# Designing a minibinder against a 2Fe-2S ferredoxin

The target is a 2Fe-2S ferredoxin from Pleurocapsales.

Target sequence: MNNTVLVCQNLSCQSCGSAQVLKAFQAYSISDTTIVGSGCLGQCGNGPMVLILPQEIWYNKVSPDEVKILVEQHLLKGQPVKSMLYRVKHPNLQ

Starting binder sequence: SEEELSKEMKELADEAIESALEEVEEEVKRMKNIEEVQEVIAKAFIKVIKKVTEKVGGKNVPKVANYVVAKFTEKAADIIEEWKKKNENQ

This is the structural model for those sequences.
């Protein structure tokens, strides 16, 4: 399955470290996955924001240290990291 | 440029961007706050990049995704500025 990982690089997200988050994703070599620095995802103030397509799974306040678990669990194993989910977009996921 | 995208992929992306932003331009006319405008624009961006990256597939996905980000952001900024001129001084 092809994943597109959007890491918000809007100014508010960059002030919270999203450039380092983008670099952390880019350090991995992940088959069938594209890492993209994106513009505003409409959720300013909750950054760093990460959105994984095509399933549209949202993560908020992502730190560079948390990128490893997103790669290993979500991107490689297909298991969204429930503790990191952005509740505004995923109020009913467990 | 020759290293970015084929003419066909660029045209595909441009058509998707223009179609989505025409809808955004109409929708934002009814909006009274910047948060609503930003959300509509973000939804349009996500729709476009999802559609275009799925259509091109393969090794061209990174280049077309970067093209979409740059071009969509440029055009969306114009929409936001026009909306602000009409709404934040009233």

All structures and outcomes here are computed predictions, and none has been measured in an experiment.

## Helix 2 and its neighbors on helix 3

What happens when the binder's helix 2 takes I to Y at position 46 and I to L at position 49? This mutant is predicted to bind far worse. In the parent sequence, I46 rests against target L41, L51 and W58, and I49 against target L6. The mutant has no reliable placement. Tyrosine may be too bulky for this hydrophobic patch, though either substitution could be responsible.

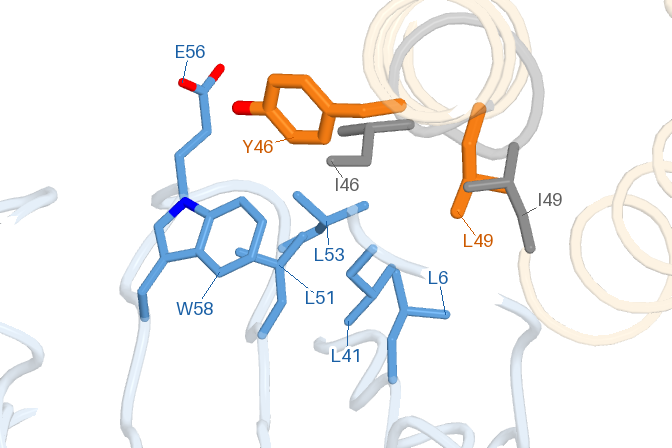
I to Y at position 46 and I to L at position 49 near target L6, L41, L51 and W58, with old side chains gray, new ones orange and target residues blue. Throughout, dashed lines are the polar contacts of just the one model drawn; the text goes by what most predictions agree on, which may be fewer bonds.

How about I to V at position 46 with K to Y at position 50? The pair is predicted to impair binding. Binder K50 lies against target P54, hydrogen-bonds to its backbone and forms a salt bridge with target E56. Tyrosine cannot supply that charge, and valine offers less hydrophobic surface than isoleucine, but the mutant's position is too uncertain to show which matters.

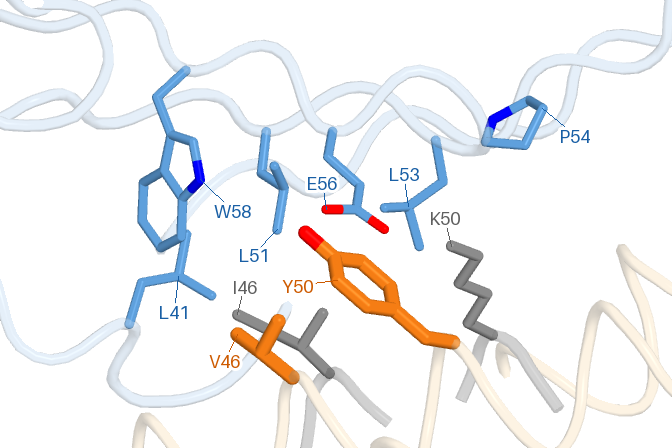
I to V at position 46 and K to Y at position 50, near target L51, P54, E56 and W58.

What follows from F to L at position 45 and I to L at position 46? The mutant is predicted to bind much worse. Binder F45 normally covers target S38 and L41, beside I46. Both replacements are hydrophobic, yet no dependable complex emerges, which suggests that shape matters too.

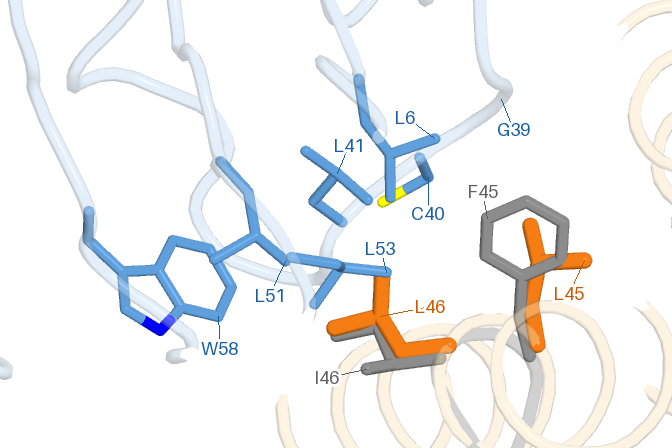
F to L at position 45 and I to L at position 46, laid onto the parent's pose near target L41, L51 and W58.

What do K to R at position 50 and A to G at position 65 do? They are predicted to impair binding severely, leaving the binder's placement uncertain. Arginine keeps the charge facing target E56 but alters its geometry. Glycine removes the methyl group that meets target V36 and may loosen helix 3.

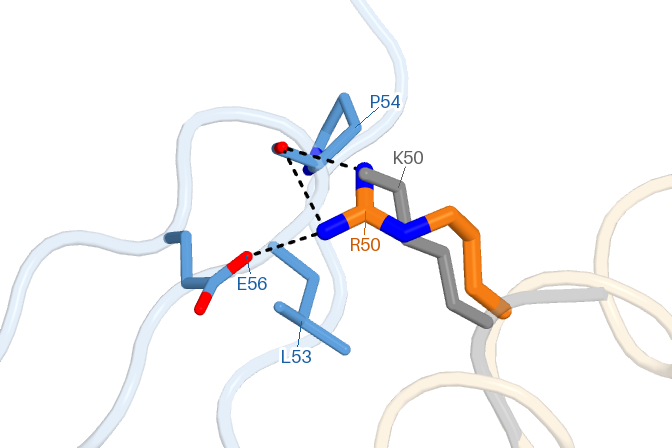
K to R at position 50, near target L53, P54 and E56.

How does the binder respond to E to D at position 39 and F to H at position 45? Predicted binding stays about the same. Binder H45 trades phenylalanine's packing on target S38 and L41 for contact with target G39 and a hydrogen bond to its backbone, which may compensate. Position 39 only shifts from grazing target K89 to grazing Q43. The parent sequence is kept.

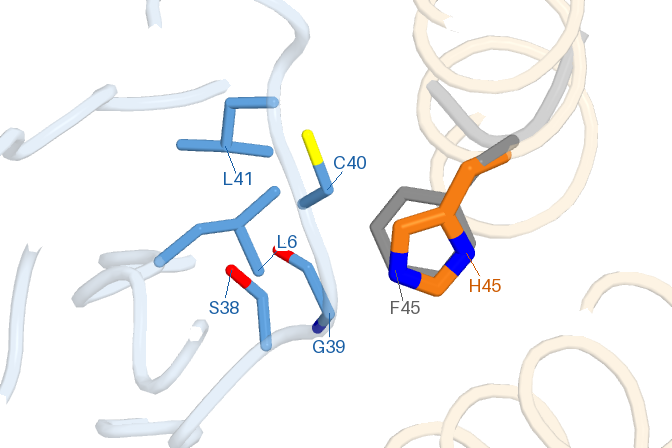
F to H at position 45, near target S38, G39 and L41.

What about F to Y at position 45, E to Y at position 54 and P to V at position 62? This mutant is predicted to bind worse. Binder Y45 still covers target S38 and L41, and V62 still meets target T34. Binder Y54 gives up a faint contact with target P54, while I49 and K50 gain packing against target L53. These contacts do not explain the decline.

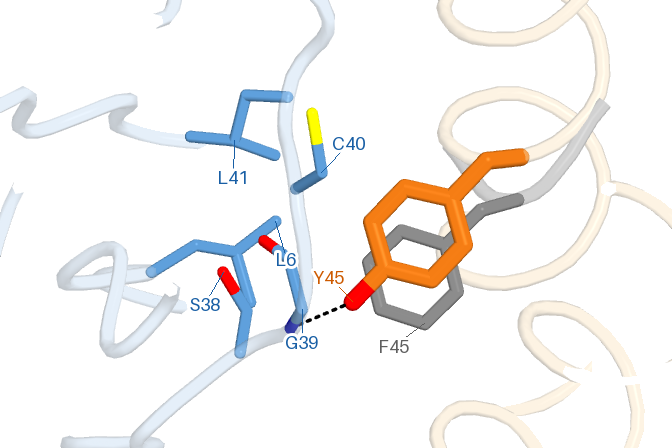
F to Y at position 45, near target S38 and L41.

## Across the target's strands and loops

What results from T to M at position 53, V to L at position 61 and T to D at position 73? The combination is predicted to improve binding and becomes the parent sequence. Binder T53 hardly reaches target T4, whereas the longer, flexible methionine lies against both T4 and L53, a plausible source of the gain. Binder L61 keeps the contact with target T34, and D73 brushes target G39. Elsewhere, binder E39 gains a hydrogen bond to target Q43, I46 reaches target L53, and F45 takes over target L6 from I49.

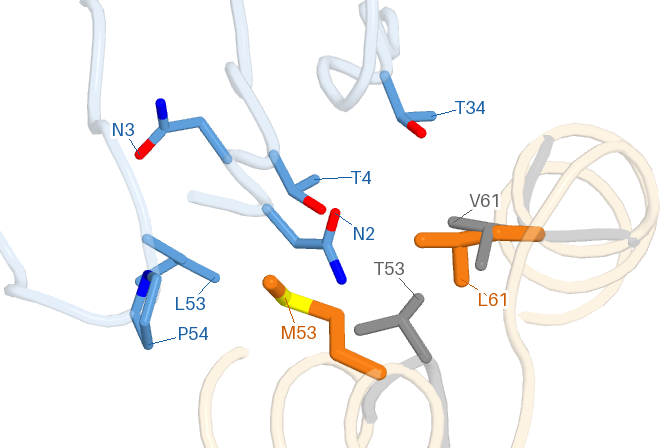
T to M at position 53 and V to L at position 61, near target T4, T34 and L53.

How does the new parent fare with E to Q at position 39, F to L at position 45 and K to E at position 50? The mutant is predicted to bind worse. Binder E50 puts a negative charge beside target E56, so repulsion probably replaces the salt bridge. Binder L45 only skims target L41, and Q39 exchanges polar links to target Q43 and K89 for packing on G42. Any of these could contribute.

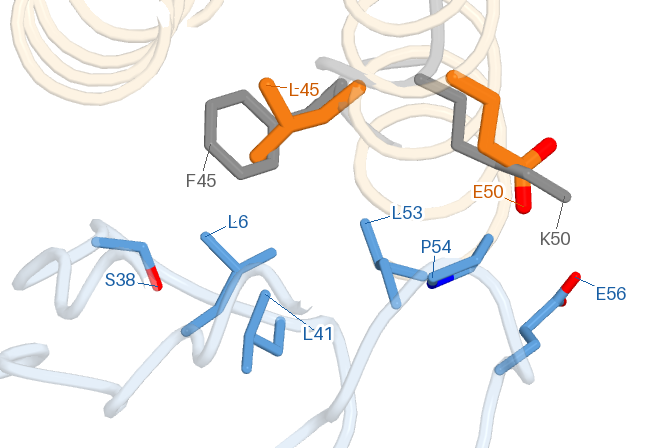
K to E at position 50 and F to L at position 45, near target L41, P54 and E56.

What if I to Y at position 46 comes with K to I at position 50? Together they are predicted to impair binding greatly, and no trustworthy arrangement is found. Tyrosine may crowd target L51, L53 and W58, while isoleucine has no amino group to offer target E56 or the P54 backbone.

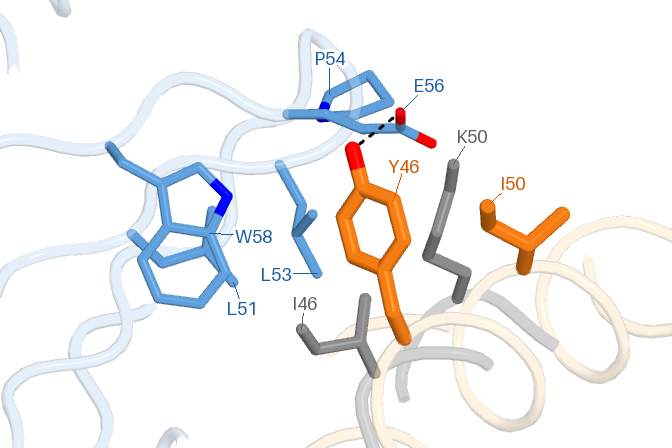
I to Y at position 46 and K to I at position 50, near target L51, P54, E56 and W58.

What comes of E to Q at position 35 and E to K at position 74? This mutant is predicted to bind better, and both substitutions carry forward. Neither position touches the target consistently before or after, and binder E39 loses its salt bridge with target K89, so the contacts offer no explanation. Reducing the binder's negative charge might help.

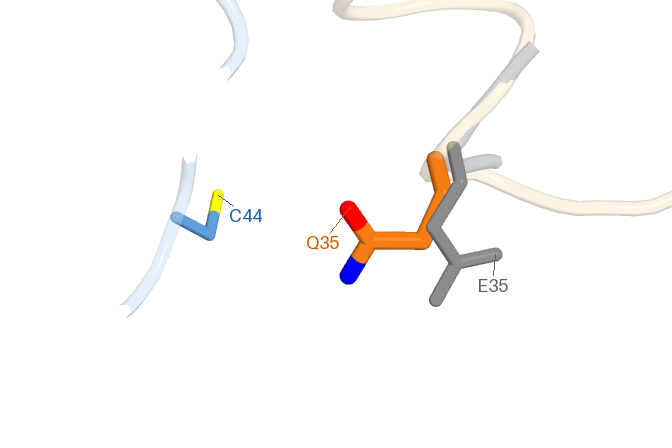
E to Q at position 35, with target C44.

How do F to K at position 45, L to E at position 61 and N to L at position 66 play out? Predicted binding is essentially unchanged, so the parent sequence stands. Binder K45 replaces ring packing with hydrogen bonds to target S38 and the backbones of G39 and C40. As with histidine, a donor appears able to use this loop. Binder E61 leaves target T34, but L66 settles onto T34 and V36, so gains and losses may cancel.

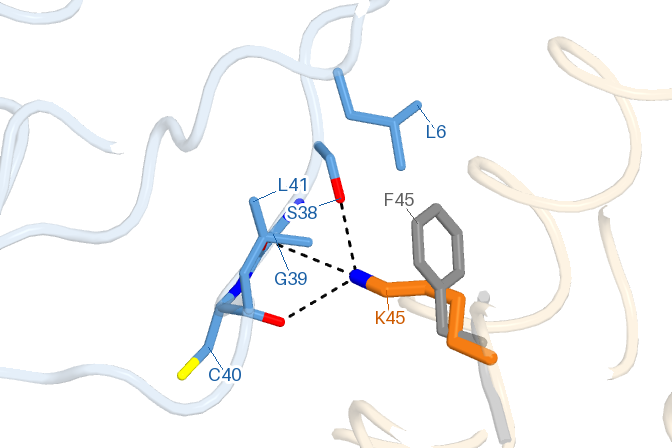
F to K at position 45, near target S38, G39 and C40.

What is the effect of I to M at position 49 and A to L at position 65? They are predicted to improve binding and join the parent sequence. Binder A65 scarcely reaches target V36, while leucine spans T4, T34 and V36, probably filling space over these strands. Binder M49 exchanges isoleucine's packing on target L53 for light touches on T4, L6 and L53. Leucine is the likelier contributor, though it is not tested alone.

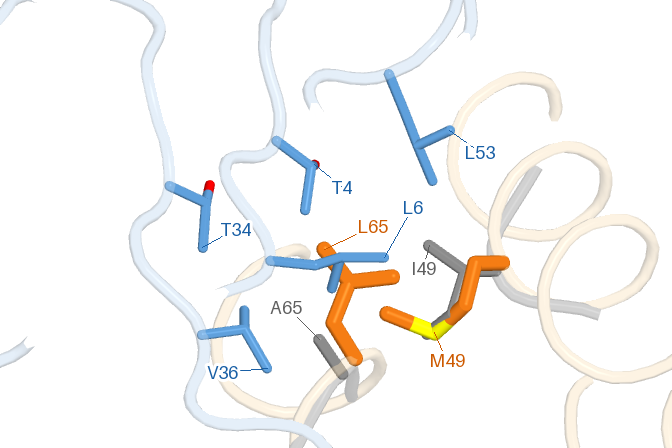
A to L at position 65 and I to M at position 49, near target T4, L6, T34, V36 and L53.

Where do E to V at position 39, F to Y at position 45 and D to H at position 73 lead? The mutant is predicted to bind worse. Binder Y45 hydrogen-bonds to target S38 and stays on L41, H73 rests on target G39, and V39 loses a weak touch on target Q43. The cause is unclear, but an added hydrogen bond evidently guarantees no gain.

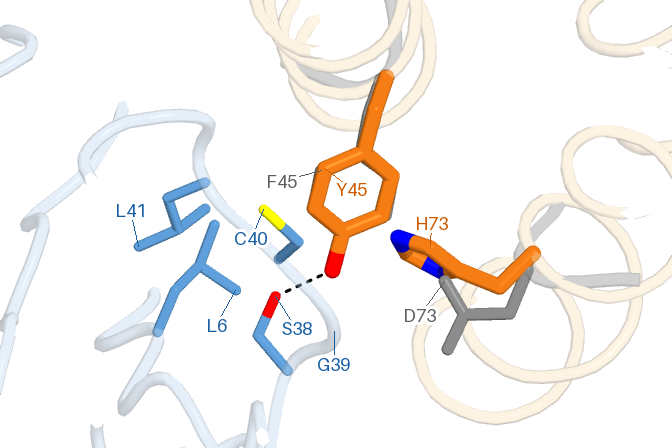
F to Y at position 45 and D to H at position 73, near target S38, G39 and L41.

What about E to Q at position 39, I to G at position 46 and L to R at position 61? This set is predicted to impair binding heavily. The binder sits differently, with Q39 contacting target V88 and hydrogen-bonding to its backbone, and R61 away from target T34. Glycine cannot reproduce I46's packing on target L51, E56 and W58, and losing that anchor plausibly lets the binder shift.

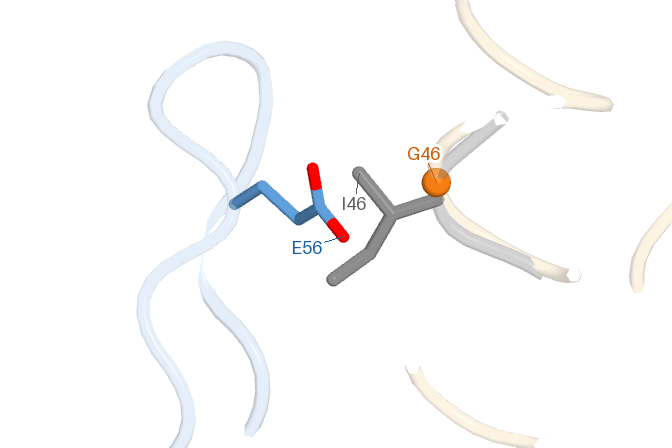
I to G at position 46, with the old binder laid onto the new pose near target E56.

## The interface rim and the binder's outer surface

What happens with E to Y at position 2, E to N at position 4 and N to M at position 87? The mutant is predicted to bind better and becomes the parent sequence. These positions, near the binder's ends, have no lasting target contact before or after. Binder Q38 newly meets target C40, but any link to the substitutions is indirect. Once more, acidic residues have been removed.

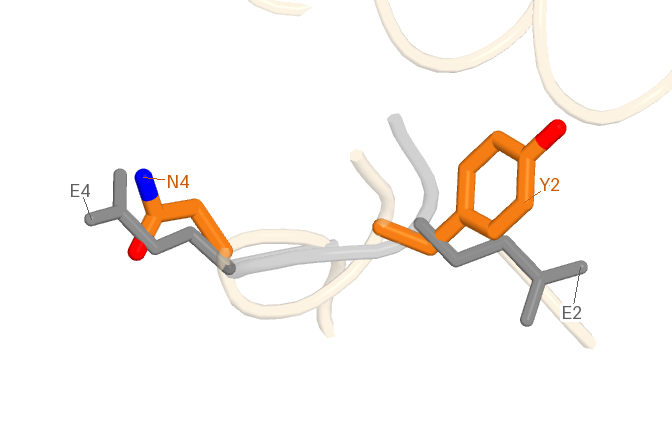
E to Y at position 2 and E to N at position 4, with no target residue close enough to draw.

How do A to D at position 42, M to L at position 49 and L to Q at position 61 turn out? This mutant is predicted to bind far worse. Binder A42 fits against target L41, whereas aspartate brings a charge near L41 and W58 with only loose contacts, probably at a cost in shed water. Binder I46 loses target W58, Q38 loses target C40, and Q35 loses a hydrogen bond to the target's G42 backbone. Binder L49 packs against target L6 and L53 and Q61 remains peripheral, leaving aspartate the main suspect.

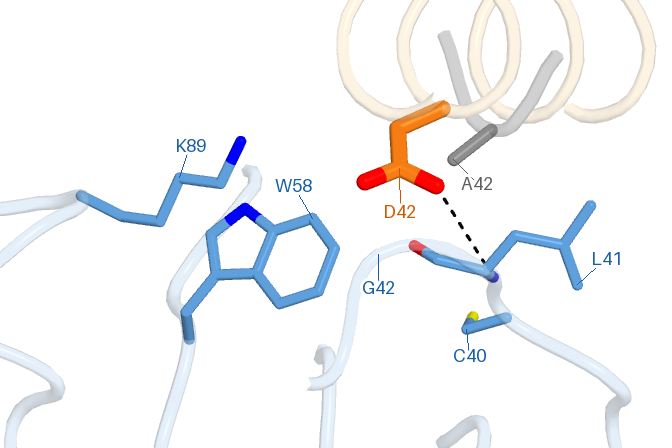
A to D at position 42, near target C40, L41, G42 and W58.

What do V to A at position 69 and E to A at position 81 bring? Predicted binding hardly moves, and neither is retained. Binder V69 only skims target V36 through G39, and alanine still brushes V36 and G37, so there seems little to lose. Position 81 has no steady contact either way.

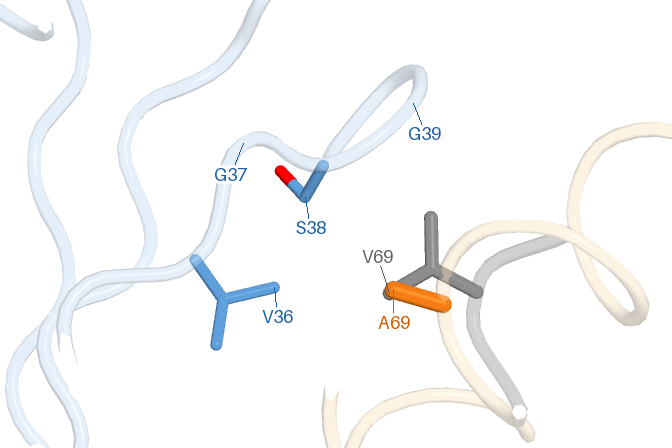
V to A at position 69, near target V36, G37, S38 and G39.

What about E to K at position 25 and R to S at position 30? The mutant is predicted to bind about as well as the parent sequence, which stays. Both sites lie on binder helix 1, with no sustained target contact. Removing an acidic residue is therefore not always enough.

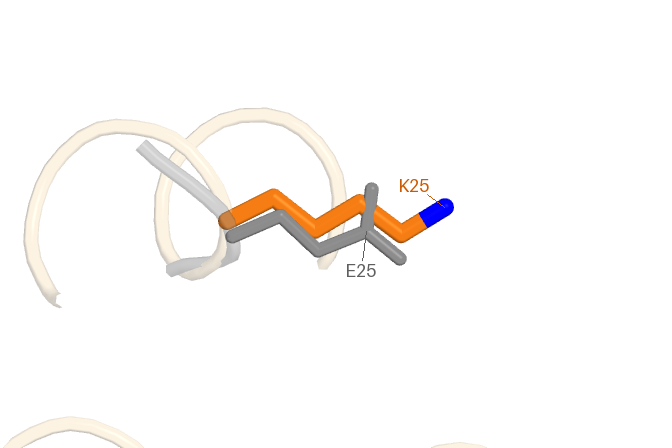
E to K at position 25, with no target residue close enough to draw.

And R to S at position 30, M to K at position 31 and E to A at position 88? These leave predicted binding much as it was and are not kept. None of these binder positions engages the target steadily, before or after.

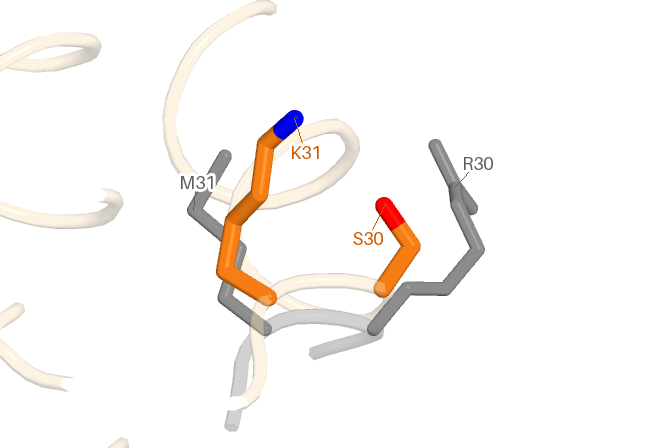
R to S at position 30 and M to K at position 31, with no target residue close enough to draw.

## What the target wants from a binder

The best design is the last parent sequence, which adds Y2, N4, Q35, M49, M53, L61, L65, D73, K74 and M87 to the start. It is predicted to bind far better than the starting binder, with a confidently modelled interface.

Final binder sequence: SYENLSKEMKELADEAIESALEEVEEEVKRMKNIQEVQEVIAKAFIKVMKKVMEKVGGKNLPKVLNYVVAKFDKKAADIIEEWKKKMENQ

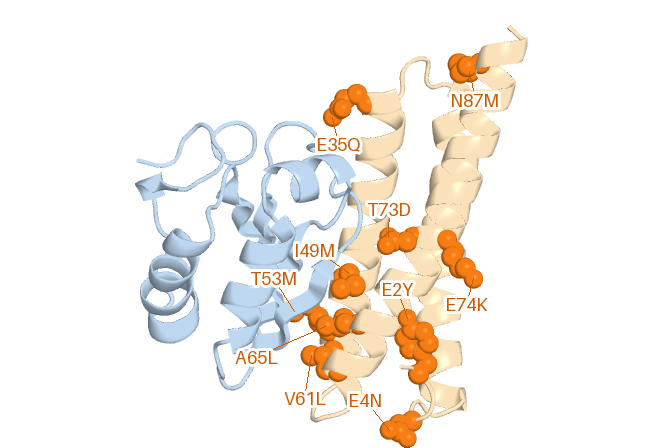
The final complex, with the target pale blue, the binder pale orange and side chains that differ from the start as orange spheres.

The predictions favor a hydrophobic center on binder helix 2: a small A42 against target L41, and I46 against target L51 and W58. Beside it, binder K50 pairs with target E56 and the P54 backbone. Every mutant altering one of these positions is predicted to bind worse, although each carries other substitutions too.

Long nonpolar side chains appear to suit the target's strands, with binder M53 over target T4, L53 and P54, and binder L65 over target T4, T34 and V36, supported by binder P62 on T34. At the rim, binder Q35, Q38 and E39 meet the target's loop at C40 and G42. Binder position 45 is more flexible in its needs: phenylalanine covers target S38 and L41, but mutants with histidine or lysine hydrogen-bonding to that loop hold level.

On this combined evidence, the predictions argue against a charge at binder position 42, a change of size or branching at 46, leucine or tyrosine at 45, glycine at 65, and any of the tested replacements for K50, especially a negative charge facing target E56.